User: How can a nanobody grip a site that mixes greasy side chains, exposed backbone and a charged chain end? The target is the tail collar domain from Rivihabitans pingtungensis.

Target sequence: MEAFIGTIMPWAGNYVPQGWLACDGATYSFMQQSQFQALYAVIGNTYGGSSAAQTFAVPDLRGRVPMGAGNALRPGTVTTLSVGAGTTQLPALAVNYIICYNGLFPMRDD

Starting nanobody: QVQLQESGGGLVQAGGSLRLSCTYSGQTSNVIAFGWFRQAPGKERETVATILKYGTWTQYADAVKGRFTISRDNAKDTVYLEMNSLKPEDTAVYYCASLERTGTIRAKLNWGQGTQVTVSS

This is the structural model for those sequences.
Amino acid sequence: MEAFIGTIMPWAGNYVPQGWLACDGATYSFMQQSQFQALYAVIGNTYGGSSAAQTFAVPDLRGRVPMGAGNALRPGTVTTLSVGAGTTQLPALAVNYIICYNGLFPMRDD
Amino acid sequence: QVQLQESGGGLVQAGGSLRLSCTYSGQTSNVIAFGWFRQAPGKERETVATILKYGTWTQYADAVKGRFTISRDNAKDTVYLEMNSLKPEDTAVYYCASLERTGTIRAKLNWGQGTQVTVSS
């Protein structure tokens, strides 16, 4: 089963599979790189780029924890979390994140 | 906001061709994509083909790849579905729809009234 365009997932492989991009904040031209037009249609400029420049960016999840968005924290917001008092640290394991640009176009009725 | 009207359906023999048209009007600023859908009796409506509002990207259901072509003419506010090598399995009501943003993380389809395509064996 194909992934929906715009799906983000953790990825442990040594290279990004065909049809996916690393979530590294890179900017793409949806007019010069037509393979990314559907991804742009799905995510817009939520994570950067400029429609005036005919560009968009993928999320930059390097060194960041993805979290649920909502009215208080809109999609694309970069923030920091306060944990505990003093020098509290949380164990973490870095993995790459990837986003699908070649998959099923998400058609949905609201 | 967006209003859609299909035309071009009818009766055709297996192996034949039809061209469906979908003329749209109204406010299109939130339109992401257009699609053709079909619904056979007793079955759920399914996506047949998708085309973005702008650009060249398209996508087809596996059952119609190589036989159907979606296109649009923005000057005429019209989306087309060219159907070739038609099979009796293609018999359905065909609907045009626009996918529109309606808010944060929300979108909806606006539907046309549908046009009947019947493929006889």

Expert: It has to cover nonpolar surface while leaving polar groups with partners or water. All structures and binding effects here come from computational prediction, not measurement. Numbering is sequential along each chain, without an antibody scheme. Each round mutates the best binder so far, the baseline, and is judged against it.

User: What do L to F at position 52 and K to M at position 108 do?

Expert: They are predicted to be very harmful. In CDR2, L52 rests against the target's Q37, A41 and F105; the ring trades F105 for Y40, perhaps because it fits less deeply. In CDR3, methionine loses lysine's faint contact with the target's tail.

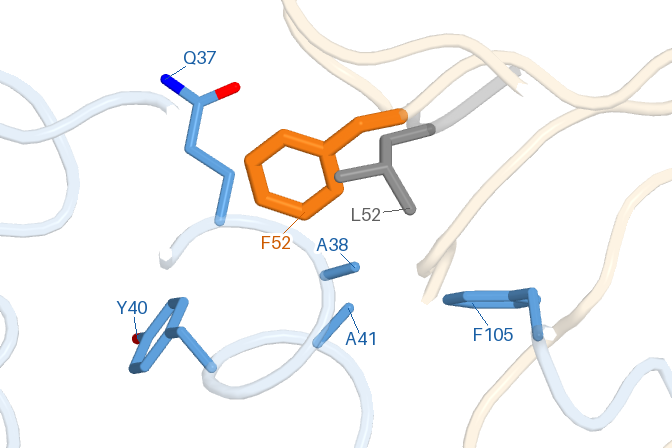
L to F at position 52, with the old side chain gray, the new one orange, and target residues including Q37, Y40, A41 and F105 blue. Here and below, any dashes link polar atoms that lie close in one sampled model; only those that persist from model to model count as bonds in the text.

User: What about A to R at position 107 and L to V at position 109?

Expert: This CDR3 pair is predicted to be harmful. Binder residue 107 exchanges a backbone-to-backbone hydrogen bond with target D110 for a bond to target V42's backbone. Valine still meets target R108 but loses leucine's backbone bond to D109, suggesting a looser hold on the tail.

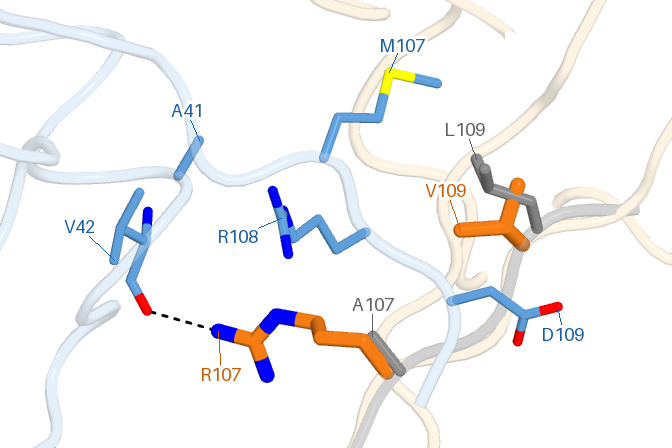
A to R at position 107 and L to V at position 109, near target V42, R108 and D109.

User: And I to Y at position 32 with R to M at position 101?

Expert: The predicted effect is harmful. Both original residues engage target A41, CDR1's I32 by packing and CDR3's R101 by bonding to its backbone. Tyrosine only grazes it, and methionine finds no lasting partner.

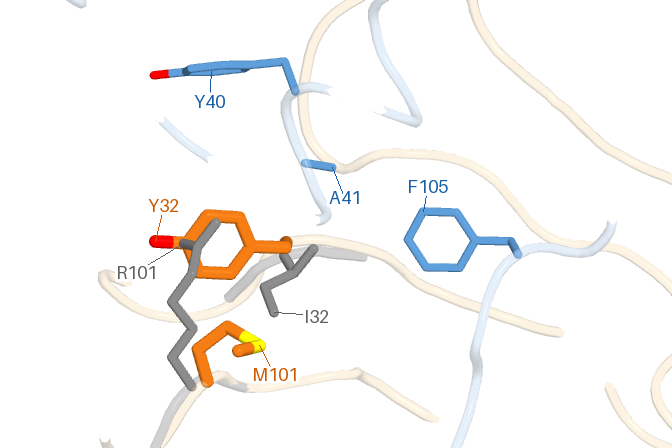
I to Y at position 32 and R to M at position 101, near target Y40 and A41.

User: How do T to Y at position 102 and K to I at position 108 fare?

Expert: They are predicted to be harmful. Both CDR3 positions lose marginal contacts with the tail. Other contacts appear elsewhere, but binder I32 and L52 leave target A41, so the cost may be indirect.

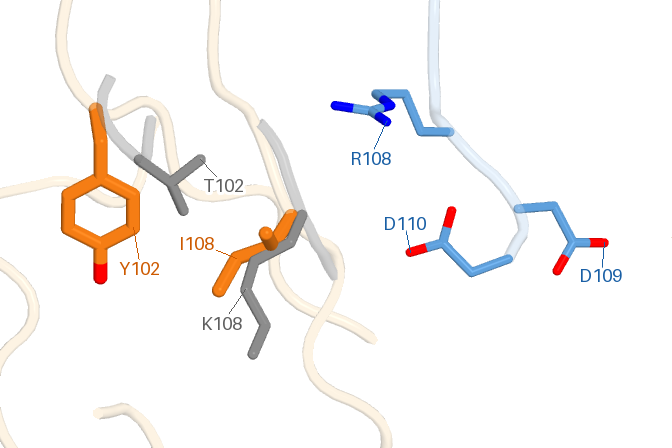
T to Y at position 102 and K to I at position 108, near target R108, D109 and D110.

User: What follows from G to E at position 55 and L to F at position 99?

Expert: A very harmful effect is predicted. Glutamate settles against target Q37, and phenylalanine keeps leucine's partners, target F105 and M107. Binder T104 loses its hydrogen bond to target R74, but the contacts hardly explain so large a drop.

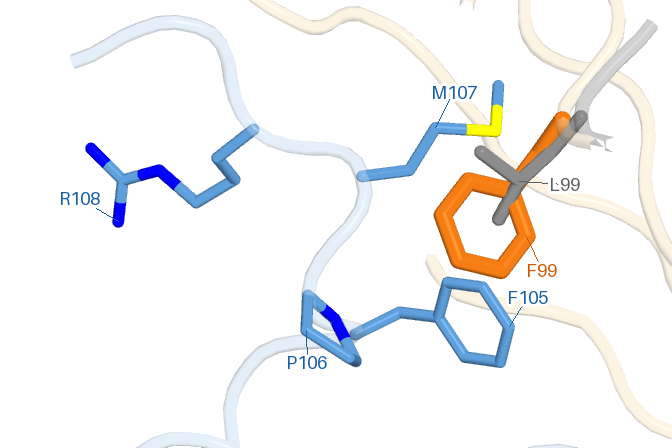
L to F at position 99, beside target F105 and M107.

User: And T to N at position 56 with L to K at position 109?

Expert: That is predicted to be harmful. Asparagine preserves the backbone bond to target Q37. Lysine bonds to target M107's backbone but gives up leucine's contacts with R108 and D109, possibly a poor exchange.

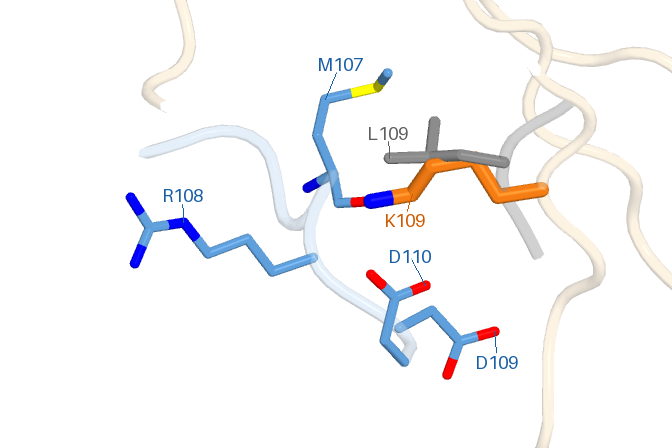
L to K at position 109, beside target M107 through D110.

User: What about T to Q at position 56 and Q to W at position 59?

Expert: These are predicted to be very harmful. Binder residue 56 again keeps its backbone bond. In CDR2, Q59 hydrogen-bonds to the backbone of target G103 and F105, whereas tryptophan just leans on L104. An amide can both donate and accept hydrogen bonds, which probably suits this loop.

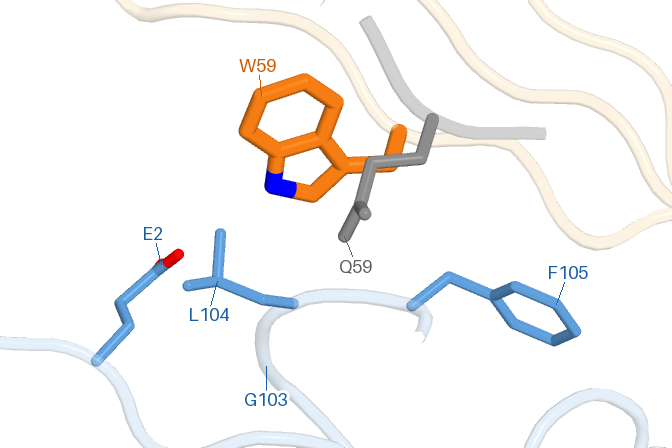
Q to W at position 59, beside target G103, L104 and F105.

User: Suppose L to F at position 52 comes with T to L at position 56?

Expert: The combination is predicted to be very harmful. Phenylalanine again swaps target F105 for Y40, and residue 56 loses its backbone bond to target Q37. Two setbacks cast suspicion on the ring, though neither isolates it.

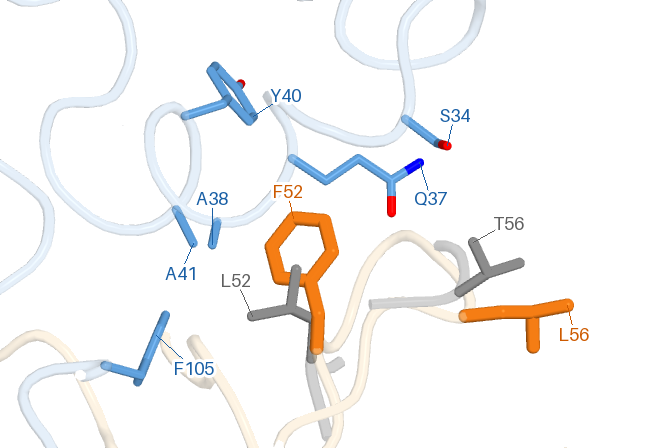
L to F at position 52 and T to L at position 56, near target Q37, Y40 and F105.

User: How about L to V at position 52 and T to I at position 104?

Expert: This pair is predicted to be helpful, and both mutations enter the baseline. Valine sits against the target's helical Q37 and A38, releasing A41 and F105. In CDR3, isoleucine gives up threonine's hydrogen bond to target R74 but lies against both R74 and P75. Either a neater helix fit or added nonpolar contact could account for the gain.

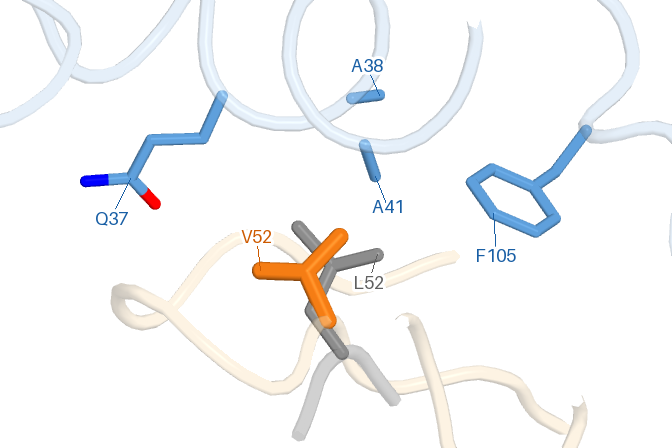
L to V at position 52, beside target Q37, A38, A41 and F105.

User: What do A to D at position 33 and R to K at position 106 do?

Expert: They are predicted to be very harmful, leaving no reliable placement for the binder. CDR1's A33 touches target F105 in the baseline, and CDR3's R106 forms a salt bridge with target D110. Burying a carboxylate against an aromatic ring may be costly, though the lysine could also matter.

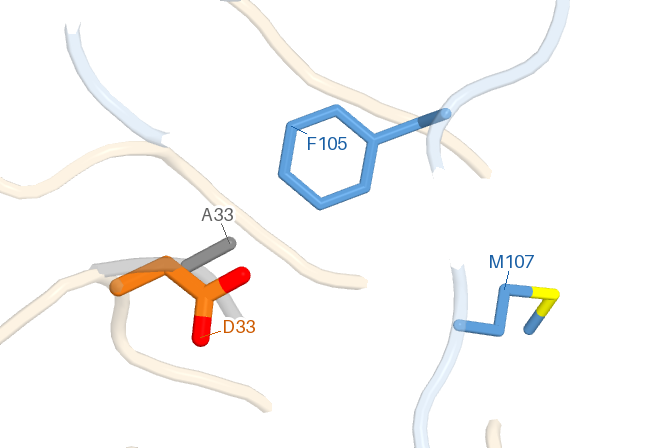
A to D at position 33, with target F105 and M107.

User: And R to L at position 101 with L to S at position 109?

Expert: A helpful effect is predicted, and both carry forward. L101 has no stable contact, dropping arginine's bond to target A41. Serine replaces packing against target D109 with a hydrogen bond to target R108's backbone. The binder's framework F37 and R45 now reach D109, R45 through a salt bridge, perhaps because the smaller serine makes room.

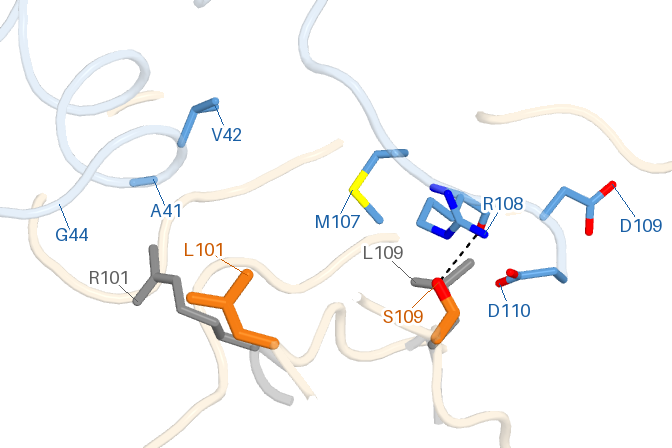
R to L at position 101 and L to S at position 109, near target A41, R108 and D109.

User: What about A to P at position 107 and S to V at position 109?

Expert: They are predicted to be harmful. Both positions exchange hydrogen bonds to target R108 for packing, and binder R45 loses its salt bridge. Proline lacks a backbone NH and valine a hydroxyl, which may leave the tail's polar groups unsatisfied.

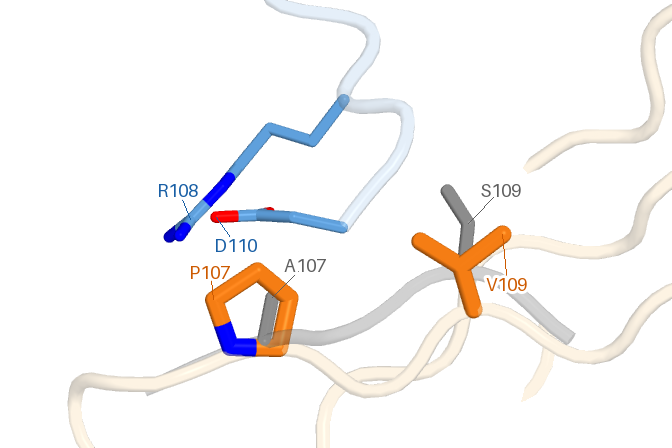
A to P at position 107 and S to V at position 109, near target R108 and D110.

User: How do F to M at position 34 and W to F at position 57 fare?

Expert: The prediction is that they are very harmful. Binder residue 34 only brushes target M107 either way. CDR2's W57 spans target I5, Q37, A38 and F105; phenylalanine keeps the backbone bond to Q37 but stops packing against I5 and Q37. The larger indole probably bridges this surface better.

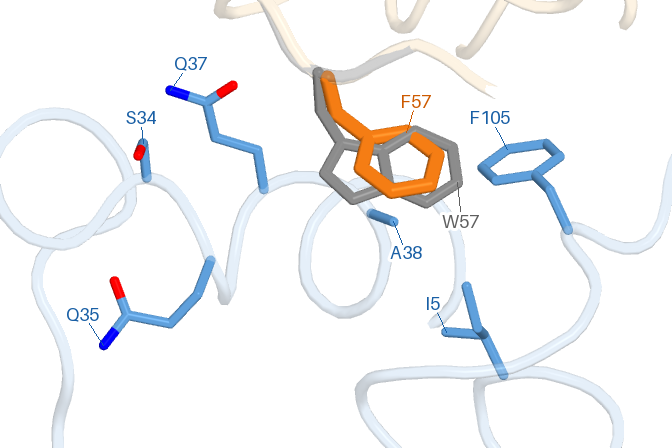
W to F at position 57, among target I5, Q37, A38 and F105.

User: And V to Y at position 52 with I to Y at position 104?

Expert: Together they are predicted to be very harmful. Y52 shifts from target A38 to A41, and binder Y54 loses target Y40. Y104 keeps target P75 but leaves R74 for G70, bonding to its backbone. This again suggests that position 52 has little room for a ring.

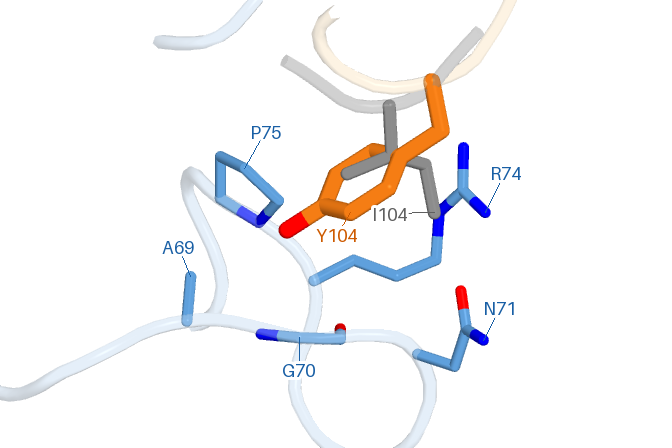
I to Y at position 104, beside target G70, R74 and P75.

User: What of Y to F at position 54 and I to E at position 104?

Expert: These are predicted to be harmless, with no clear gain, so the baseline stands. Either ring at 54 contacts target Y40, suggesting the hydroxyl is dispensable. Glutamate leaves target R74 and P75 and only skims N71, so that loop packing seems optional.

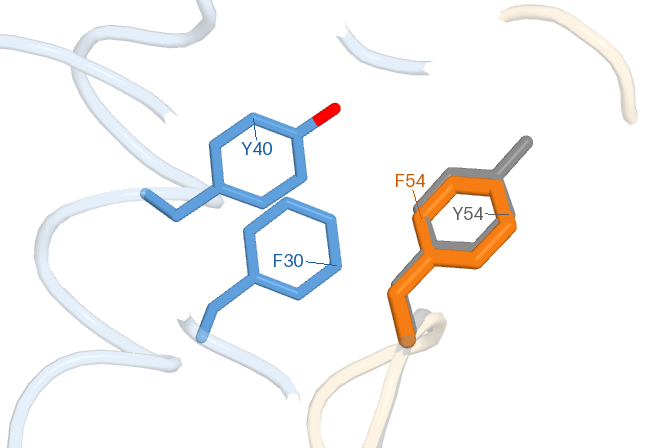
Y to F at position 54, beside target F30 and Y40.

User: What about L to N at position 99 and S to M at position 109?

Expert: This pair is predicted to be harmful. Asparagine keeps target M107 and exchanges packing against R108 for a bond to its backbone. Methionine drops serine's bond and engages target M107 and D109, while binder F37 and R45 lose D109. The longer side chain may crowd out the framework.

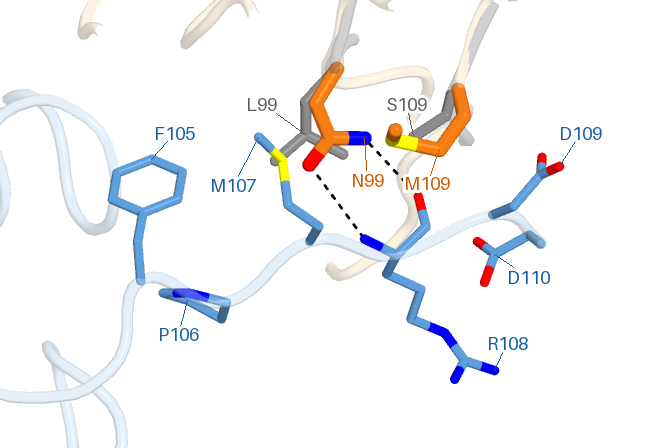
L to N at position 99 and S to M at position 109, near target M107, R108 and D109.

User: And V to S at position 52 with I to E at position 104?

Expert: That is predicted to be very harmful, and no trustworthy complex emerges. Since the same glutamate is tolerated alongside binder F54, serine is the likelier cause. It may be too small and polar to replace valine against target Q37 and A38.

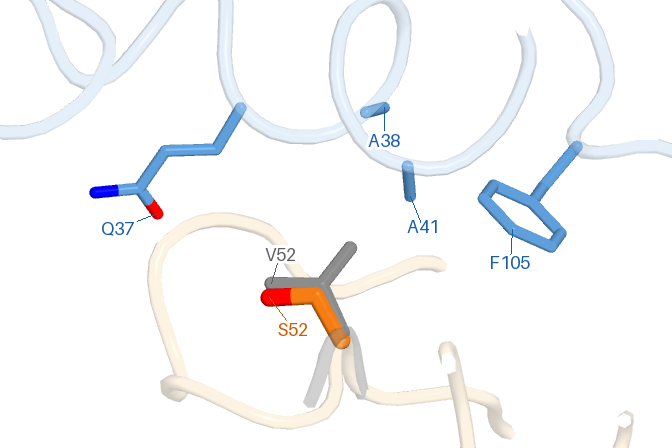
V to S at position 52, overlaid on the baseline's pose near target Q37 and A38.

User: What do T to D at position 50 and T to S at position 56 do?

Expert: Their predicted effect is very harmful. Serine retains the backbone bond to target Q37. CDR2's T50 touches target F105 and M107, but aspartate keeps only M107, and its charge probably suits this greasy patch poorly.

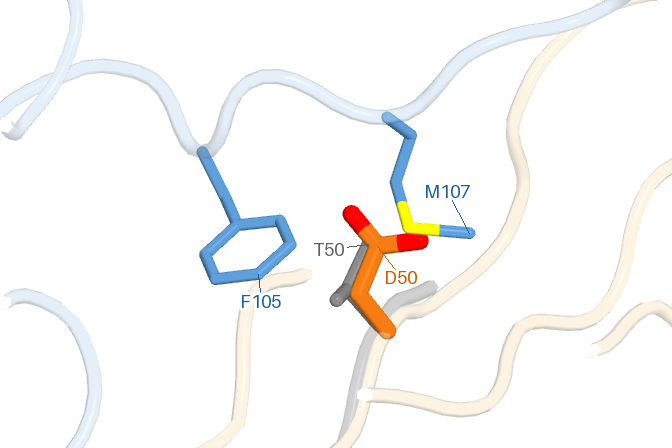
T to D at position 50, beside target F105 and M107.

User: How about T to V at position 50 and S to P at position 109?

Expert: They are predicted to be very harmful. Valine keeps both of threonine's partners, while proline replaces the hydrogen bond to target R108 with packing. Binder F37, V52 and W57 each lose some contact too. Proline may distort CDR3, although losing threonine's hydroxyl could also contribute.

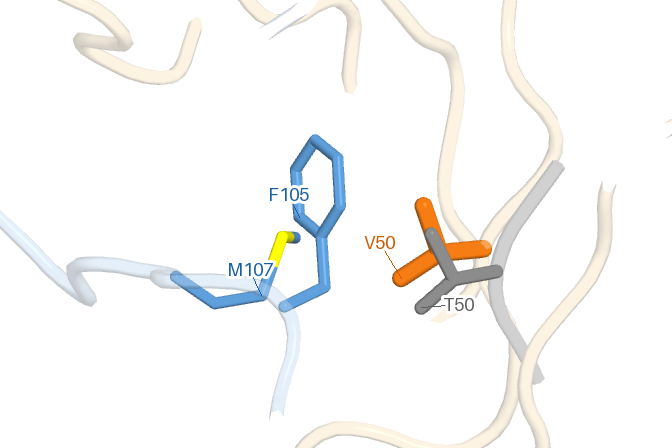
T to V at position 50, beside target F105 and M107.

User: Which design comes out best?

Expert: It carries L to V at position 52, R to L at position 101, T to I at position 104 and L to S at position 109. It is predicted to be far better than the start, with a confidently modelled interface.

Final nanobody: QVQLQESGGGLVQAGGSLRLSCTYSGQTSNVIAFGWFRQAPGKERETVATIVKYGTWTQYADAVKGRFTISRDNAKDTVYLEMNSLKPEDTAVYYCASLELTGIIRAKSNWGQGTQVTVSS

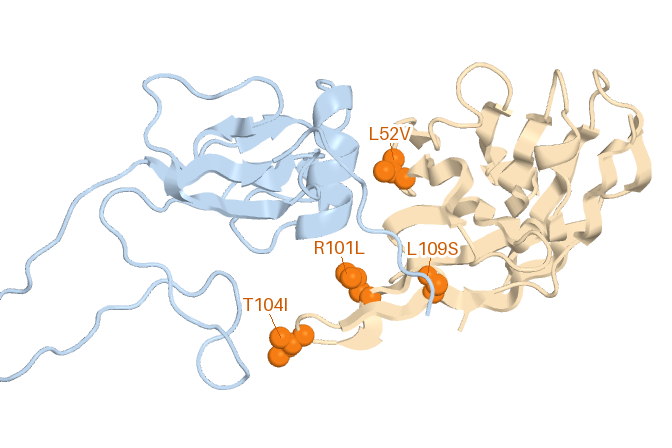
The whole final complex, with the target pale blue, the binder pale orange and mutated side chains as orange spheres.

User: What does this target want from a binder?

Expert: Mutations come in pairs, so individual preferences are inferences. The predictions favor uncharged cover over target F105 and M107, supplied by binder A33, F37, T50, W57 and L99. Along the target helix, they favor compact, nonpolar V52, an aromatic ring at 54, the broad W57, and backbone bonds from 56 and 57 to target Q37. Binder Q59's amide suits the exposed backbone at target G103 and F105.

At the tail, they favor small residues, binder A107 and S109, hydrogen-bonding to target R108 while framework R45 pairs with target D109. Binder position 104 appears more forgiving. The predictions argue against aromatic rings or serine at 52, aspartate at 33 or 50, a smaller ring at 57, bulky aromatics at 59 or 99, and proline or larger side chains at 107 and 109.